# Shaping a nanobody against a bacterial cytoplasmic protein

The target is a cytoplasmic protein from bacteria: MINHFEEAHRFSRFNRKSLESDSTCGCFYCIEIYHPEKIDDWADEDENTAICPYCGIDSVIGESSGYPITKEFLKSMHEVWF

The starting design is a 121-residue nanobody: QVQLQESGGGLVQAGGSLRLSCAASGRTDSINYMGWFRQAPGTEREFVAAIRTSSGRTYYADSVKGRFTISIDKAKNTVYLQMNSLKPEDTAVYYCAARDPSARRGGEFYWGQGTQVTVSS

Modelled complex:
């Protein structure tokens, strides 16, 4: 059975375009929540995947994912993926 | 396979300094991120500092900014953590971590065995 915390991970890759229209995003490694304007580094050759400006890991999801950007949700993702 | 070996931990008085080293060996070609995490007894492992190896960009937890400096010697595949103005709350086992972006899951971090840092008052 796929749970929301596993399914939400797909929104942490190739997310530049959707993050540009979001007002809230968060990192599910370090649990920081912030405005996507804070993102100033992008992974891969095409630079389409966000890198967390606080811990440097490509584990950022935004509100456009449809998942709640809360400390509780991000911590639960952390437990699944880290 | 990547192996990480930490060194440089020890006992130091508050206000003192230590320099940690982490040497990476094995298949290091695809490593794009190396850093330090720490864990005190009864707490979760927490981020301390990291460097993205291609860009040289550095990242620090708020609790260590201005006191700790991460650097890399790419020729030796070795990262360093210079820890200054040490406080008792910095006491922890410090783990080196490296990330291979070709791995598909969160287990893609490689971890060292850890080195103890103890800061006495």
């Amino acid at each position: 059975m796929i749970n929301h915390f596993e399914e939400a991970h797909r929104f942490s890759r190739f997310n530049r375009k959707s993050l540009e229209s979001d007002s809230t995003c968060g990192c599910f490694y370090c649990i920081e929540i912030y405005h996507p304007e804070k993102i100033d580094d992008w992974a891969d050759e095409d630079e389409n995947t966000a890198i967390c400006p606080y811990c440097g890991i490509d584990s950022v999801i935004g509100e456009s994912s449809g998942y709640p950007i809360t400390k509780e949700f991000l911590k639960s993702m952390h437990e699944v993926w880290f | 396979q990547v192996q990480l070996q930490e060194s440089g931990g020890g006992l130091v008085q508050a206000g003192g300094s230590l320099r940690l080293s982490c040497a990476a060996s094995g298949r290091t070609d695809s490593i794009n991120y190396m850093g330090w995490f720490r864990q005190a007894p009864g707490t979760e492992r927490e981020f301390v500092a990291a460097i993205r190896t291609s860009s040289g960009r550095t990242y620090y937890a708020d609790s260590v900014k201005g006191r700790f400096t991460i650097s890399i010697d790419k020729a030796k595949n070795t990262v360093y953590l210079q820890m200054n103005s040490l406080k008792p709350e910095d006491t922890a086992v410090y783990y080196c971590a490296a990330r291979d972006p070709s791995a598909r899951r969160g287990g893609e971090f490689y971890w060292g065995q850890g080195t103890q840092v103890t800061v006495s008052s």

Numbering is sequential along each chain, not an antibody scheme. All structures and outcomes here are computational predictions, untested by experiment.

The binder sits mainly on target loops. Its Tyr33, Phe47, Arg52 and Tyr59 cover the target's Ile51–Ile57 stretch, while its Arg57 and Arg99 pair with target Asp40 and Asp58. Binder Phe37, Arg105 and Phe109 meet a patch formed by target Tyr29, Trp81 and Phe82. Each mutant is compared with the parent sequence, the best design so far.

## The central loop and the aromatic patch

The first mutant is Y59R/R105K. Binder Tyr59 hydrogen-bonds to target Asp41 and covers Pro53–Gly56, while Arg105 rests on target Trp81. The pair is predicted to weaken binding. No reliable pose emerges, perhaps because a flexible arginine cannot replace a flat ring, though either mutation could be responsible.

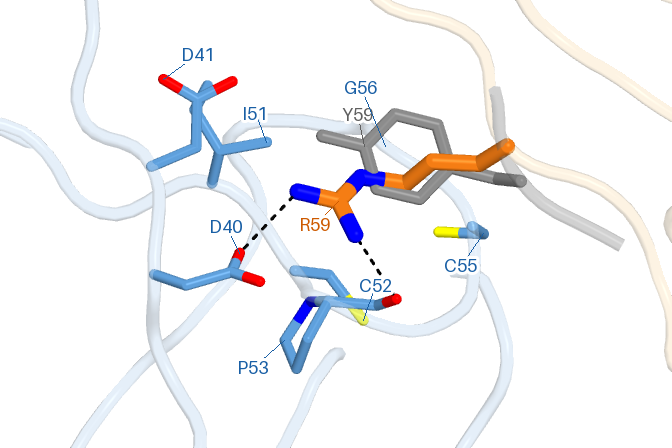
Y59R near target Asp41, Pro53 and Cys55, with the old side chain gray, the new one orange and target residues blue. Dashes in these pictures mark polar contacts in a single prediction; the discussion ignores those that don't recur across predictions.

F109I changes a binder ring that lies against target Tyr29, Ile57 and Phe82. The predicted change in binding is negligible, and the parent sequence stays. Ile109 retains Tyr29 and Phe82, and contacts form elsewhere, including binder Trp111 with Tyr29. A branched hydrophobic side chain apparently suffices.

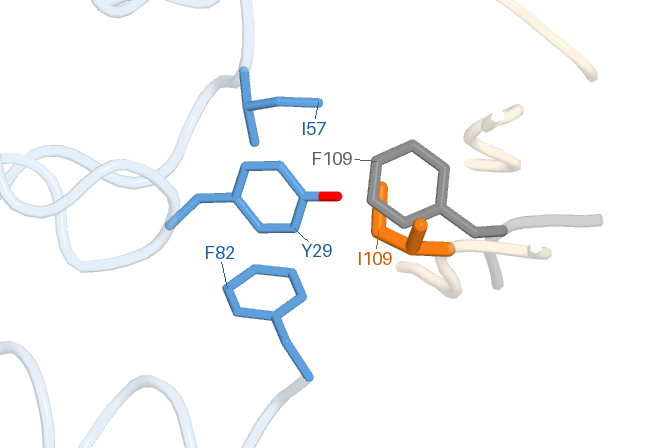
F109I beside target Tyr29, Ile57 and Phe82.

Y33F removes the hydroxyl from binder Tyr33, which hydrogen-bonds to the target's Cys55 backbone and touches Cys55–Ile57. When it is modeled, the complex is destabilized. The pose becomes uncertain although the ring remains, suggesting that the hydrogen bond helps anchor the binder.

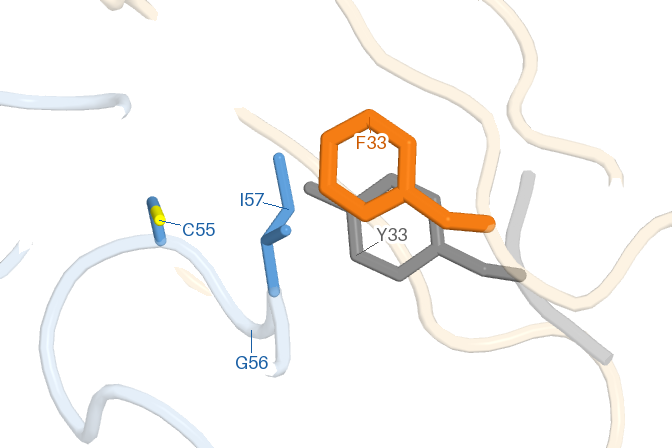
Y33F beside target Cys55, Gly56 and Ile57.

R57E/Y59T/G106N alters the binder's salt bridge to target Asp40, its ring over Pro53–Gly56, and a glycine grazing Trp81. Together these are predicted to weaken binding greatly. No dependable pose remains. Glutamate may be repelled by Asp40, and threonine would cover less of the loop.

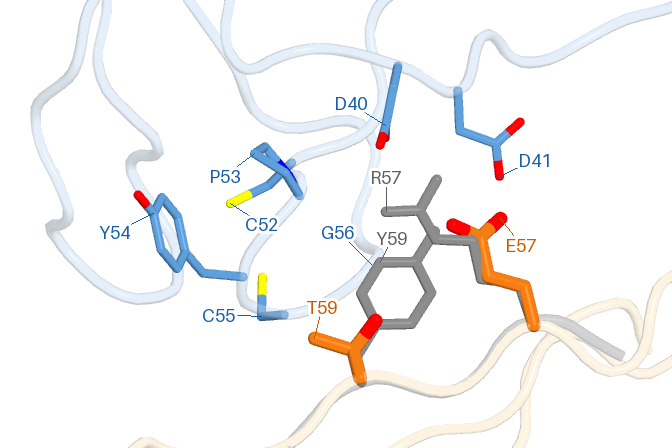
Y59T and R57E, overlaid on the earlier pose near target Asp40, Asp41 and Pro53.

R57M/Y59R replaces the same Asp40 partner and the same tyrosine. The expected change in binding is a decrease. Placement is again uncertain, and the loss of binder Tyr59 is becoming a common thread.

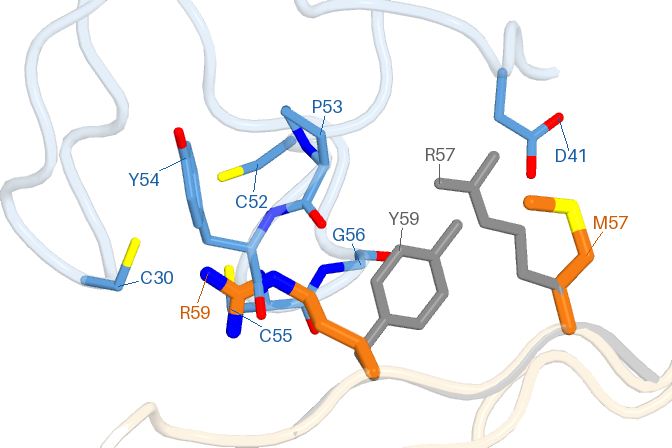
Y59R and R57M, overlaid on the earlier pose near target Asp41 and Pro53–Gly56.

In R99H/R105M, the binder gives up the arginines that pair with target Asp58 and lean on Trp81. The modeled complex is essentially unaffected, so the parent sequence is kept. His99 only brushes Asp58, and Met105 finds no lasting partner. New contacts, binder Phe47 with target Tyr54 and binder Trp111 with target Tyr29, may compensate.

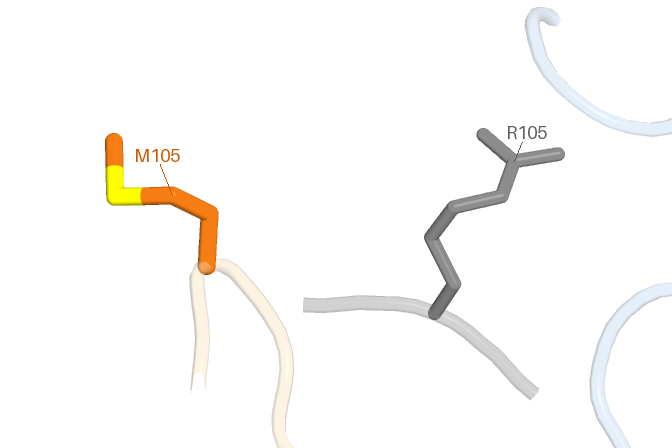
R105M, with the old binder overlaid on the new pose and no target residue close enough to draw.

## The CDR loops along the acidic edge

R52K/Y59R/G106R changes binder Tyr59 and Gly106 along with Arg52, which touches target Ile51 and hydrogen-bonds to the Gly56 backbone. The combination is predicted to weaken binding. It yields no trustworthy pose. Lysine offers fewer hydrogen-bond donors than arginine, but losing Tyr59 could be explanation enough.

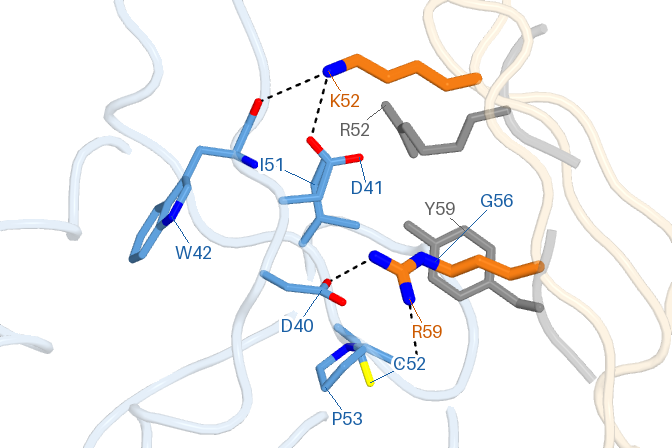
Y59R and R52K near target Asp41, Ile51 and Gly56.

S54R/R57N replaces binder Ser54, which has no lasting target contact, and Arg57, the partner of target Asp40. The predicted change in binding is an increase, making this the parent sequence. Asn57 hydrogen-bonds to target Asp41, while Arg54 has no fixed partner. The new bond or long-range attraction to the acidic loop could be responsible.

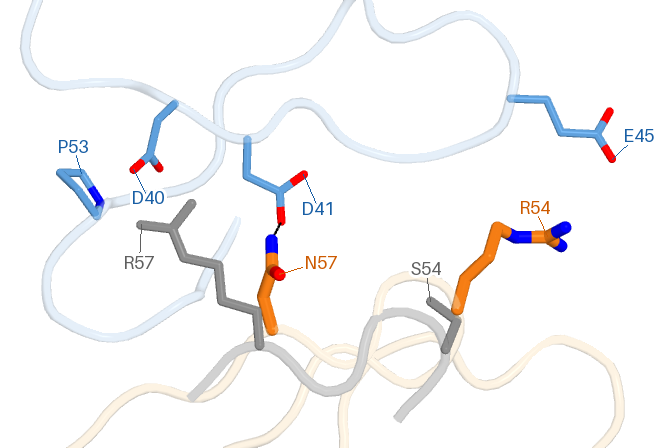
R57N and S54R near target Asp40, Asp41 and Glu45.

Y33P/Y59I replaces the binder tyrosines that hydrogen-bond to target Cys55 and Asp41. When it is modeled, the complex is severely destabilized. No convincing pose survives, plausibly because neither replacement supplies a ring hydroxyl or a broad flat face.

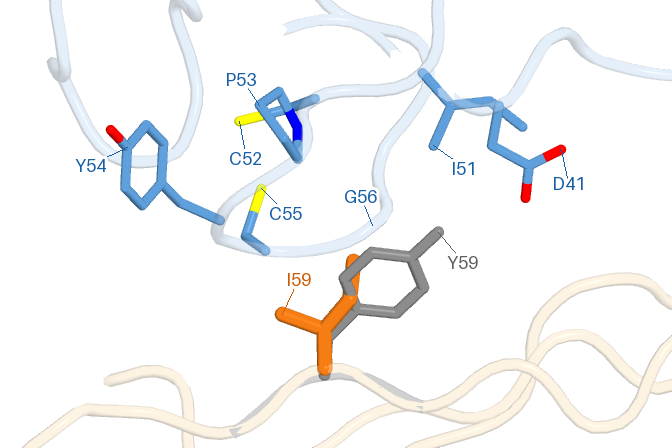
Y59I, overlaid on the earlier pose near target Asp41, Ile51 and Pro53.

Y59S changes only binder Tyr59, which now bonds to target Asp41 and touches Ile51, Pro53, Cys55 and Gly56. It is predicted to weaken binding greatly, and the pose becomes unreliable. Serine keeps a hydroxyl, so the ring's reach and surface seem essential, consistent with every earlier replacement here.

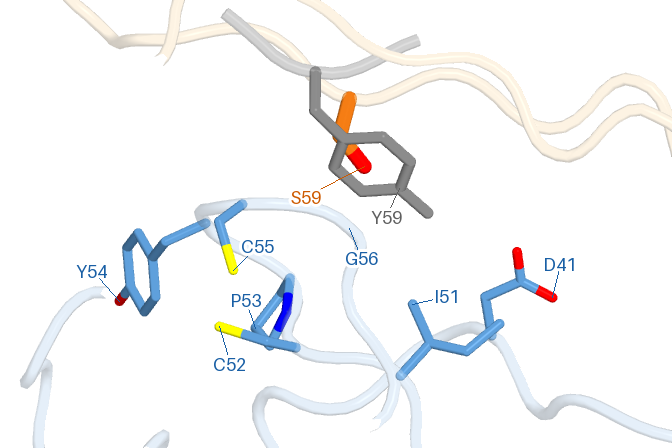
Y59S beside target Asp41, Ile51 and Pro53–Gly56.

R54S/S55R moves the binder's unpartnered arginine along by one, replacing a serine that skims target Asp41. The expected change in binding is a decrease. Yet Arg55 forms salt bridges with target Asp41 and Glu47, and binder Arg52 trades its Gly56 bond for a bridge to Asp41. These contacts do not readily explain the result.

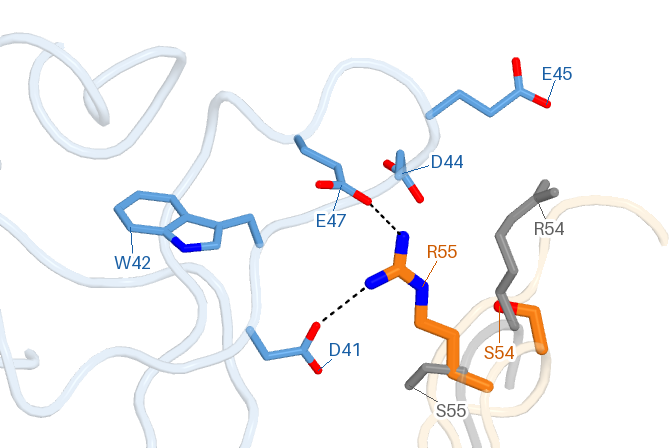
S55R and R54S near target Asp41, Asp44 and Glu47.

N32R replaces a CDR1 asparagine in faint contact with target Asp44. The modeled complex is stabilized, and this mutant becomes the parent sequence. Arg32 forms a salt bridge with target Glu45, and binder Pro101 gains a backbone hydrogen bond to target Arg13. The longer, positive side chain probably reaches acidic groups that asparagine cannot.

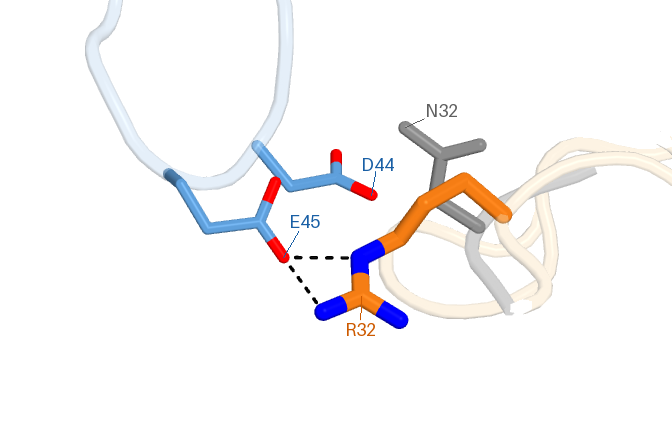
N32R beside target Asp44 and Glu45.

## CDR3 and its neighbors across the interface

R52H/R99H/G106L replaces binder Arg52, on target Ile51 and Gly56; Arg99, paired with target Asp58 but near the like-charged Arg13; and Gly106, grazing target His9 and Arg13. It is predicted to weaken binding greatly, leaving no credible pose. R99H was tolerated in an earlier pair, so suspicion falls more on the shortened residue 52 or the bulky leucine.

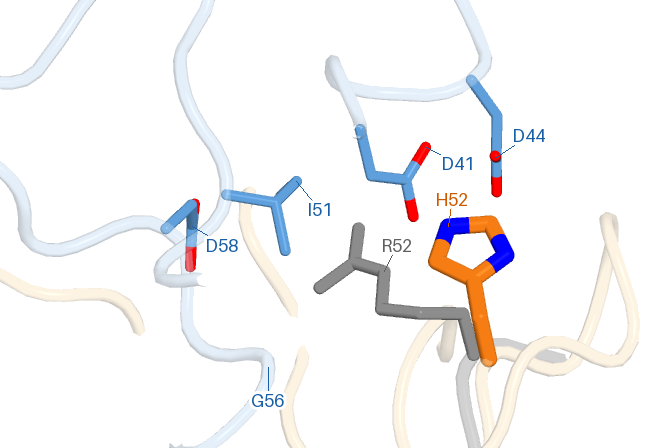
R52H, overlaid on the earlier pose near target Asp41, Asp44, Ile51 and Gly56.

S55R/R105Y/G106P changes three lightly engaged binder residues: Ser55 near target Asp41 and Asp44, Arg105 near Glu6 and Trp81, and Gly106 near His9 and Arg13. The predicted change in binding is an increase, and all three are carried forward. Arg55 pairs with target Asp41, bonds to the Trp42 backbone and touches Asp44, which binder Arg32 now bridges too. Tyr105 lies against target Trp81, and Pro106 nestles among His9, Phe28 and Trp81. Rings plausibly suit this aromatic patch, and proline may stiffen CDR3, but no mutation can be credited alone.

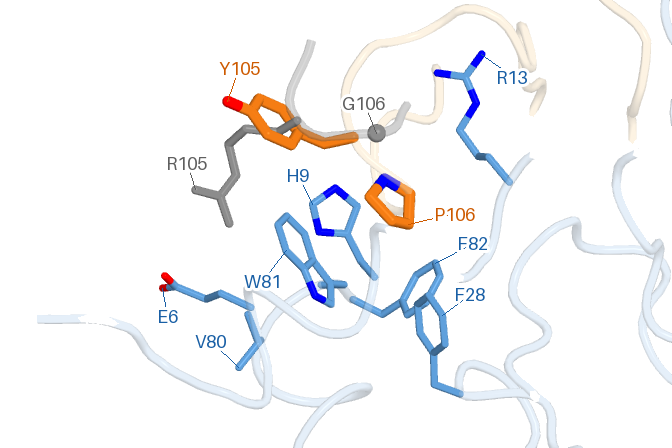
G106P and R105Y near target His9, Phe28 and Trp81.

Y33A/R55Q/F109Y alters binder Tyr33 at the target's Cys55 backbone, Arg55 at Asp41, Trp42 and Asp44, and Phe109 at Ile57 and Phe82. When it is modeled, the complex is severely destabilized. The binder shifts: Ala33 scarcely reaches target Ile57, Gln55 disengages, and Arg32 loses its salt bridges. Tyr109 keeps the old contacts, so the other two mutations are likelier causes.

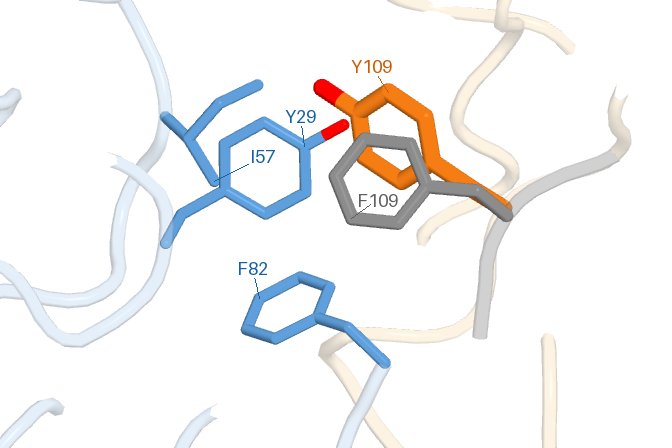
F109Y near target Tyr29, Ile57 and Phe82, with the old binder overlaid on the new pose.

R52N/Y105F replaces binder Arg52, now bridging target Asp41 and Asp44 while touching Ile51, and Tyr105, on Trp81. The pair is predicted to weaken binding greatly. Phe105 still meets Trp81, but Asn52 manages only a hydrogen bond to Asp41, and binder Arg32 loses Asp44. The shorter, neutral residue 52 probably undermines the charged network.

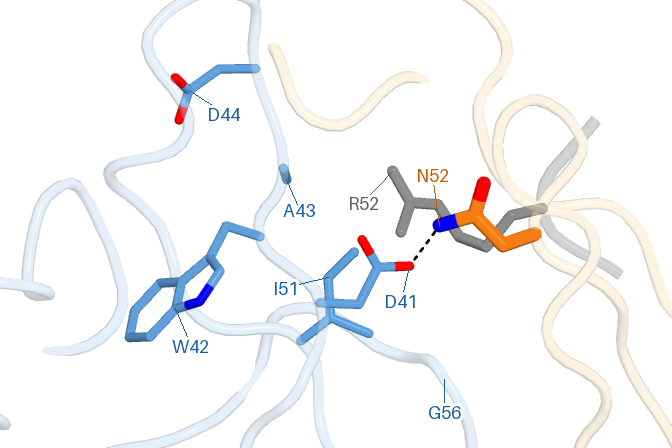
R52N near target Asp41, Asp44 and Ile51.

P101R/S102Y/E108D changes binder Pro101, which brushes target Arg13 and Asp58, and two residues without lasting contacts. The expected change in binding is an increase, so all three are kept. Arg101 lies along target Glu45 and forms a salt bridge with it. Binder Pro106 gains target Phe82 as Phe109 loses it, and binder Phe47 leaves target Tyr29. Tyr102 and Asp108 remain unengaged, making Arg101 the likeliest contributor, though it is not tested alone.

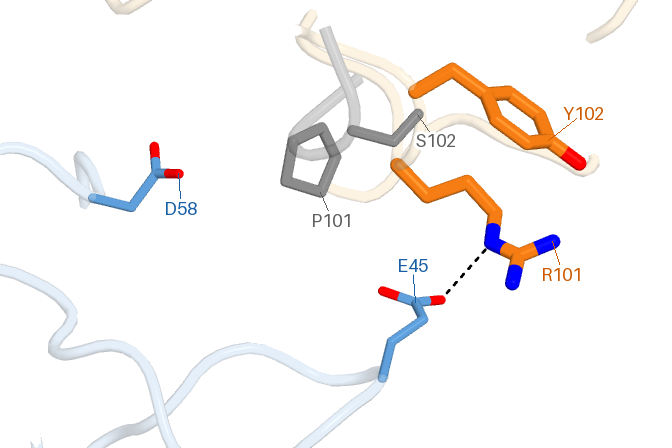
P101R and S102Y near target Glu45 and Asp58.

## The whole interface

The best design carries N32R/S54R/S55R/R57N/P101R/S102Y/R105Y/G106P/E108D. It has a confidently modeled interface and is predicted to bind far better than the start: QVQLQESGGGLVQAGGSLRLSCAASGRTDSIRYMGWFRQAPGTEREFVAAIRTRRGNTYYADSVKGRFTISIDKAKNTVYLQMNSLKPEDTAVYYCAARDRYARYPGDFYWGQGTQVTVSS

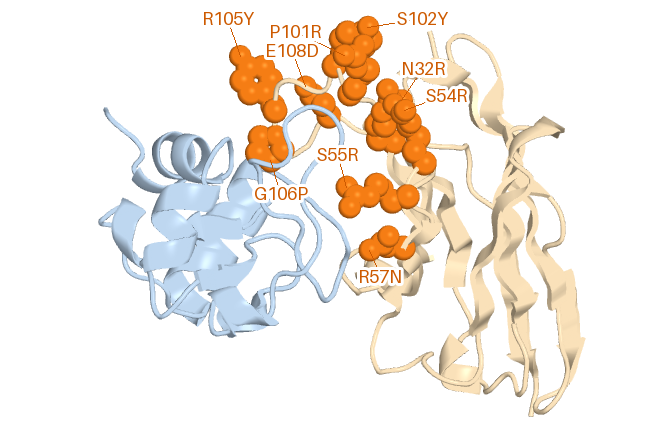
The final complex, with the target pale blue, the binder pale orange and side chains that differ from the start as orange spheres.

The predictions favor tyrosines at binder positions 33 and 59, covering the target's Pro53–Ile57 loop and hydrogen-bonding to the Cys55 backbone and Asp41. They favor arginines at 32, 52, 55 and 101 facing target Asp41, Asp44, Glu45 and Glu47, with Asn57 alongside. Tyr105 and Pro106 suit the aromatic patch around target Trp81, while position 109 accepted either phenylalanine or isoleucine when tried.

The predictions argue against replacing either anchoring tyrosine, even conservatively at 33, and probably against shortening Arg52 or placing a negative charge at 57. Added salt bridges alone do not guarantee better predicted binding: positive charge seems to help when the central anchors stay in place and the surrounding residues support it.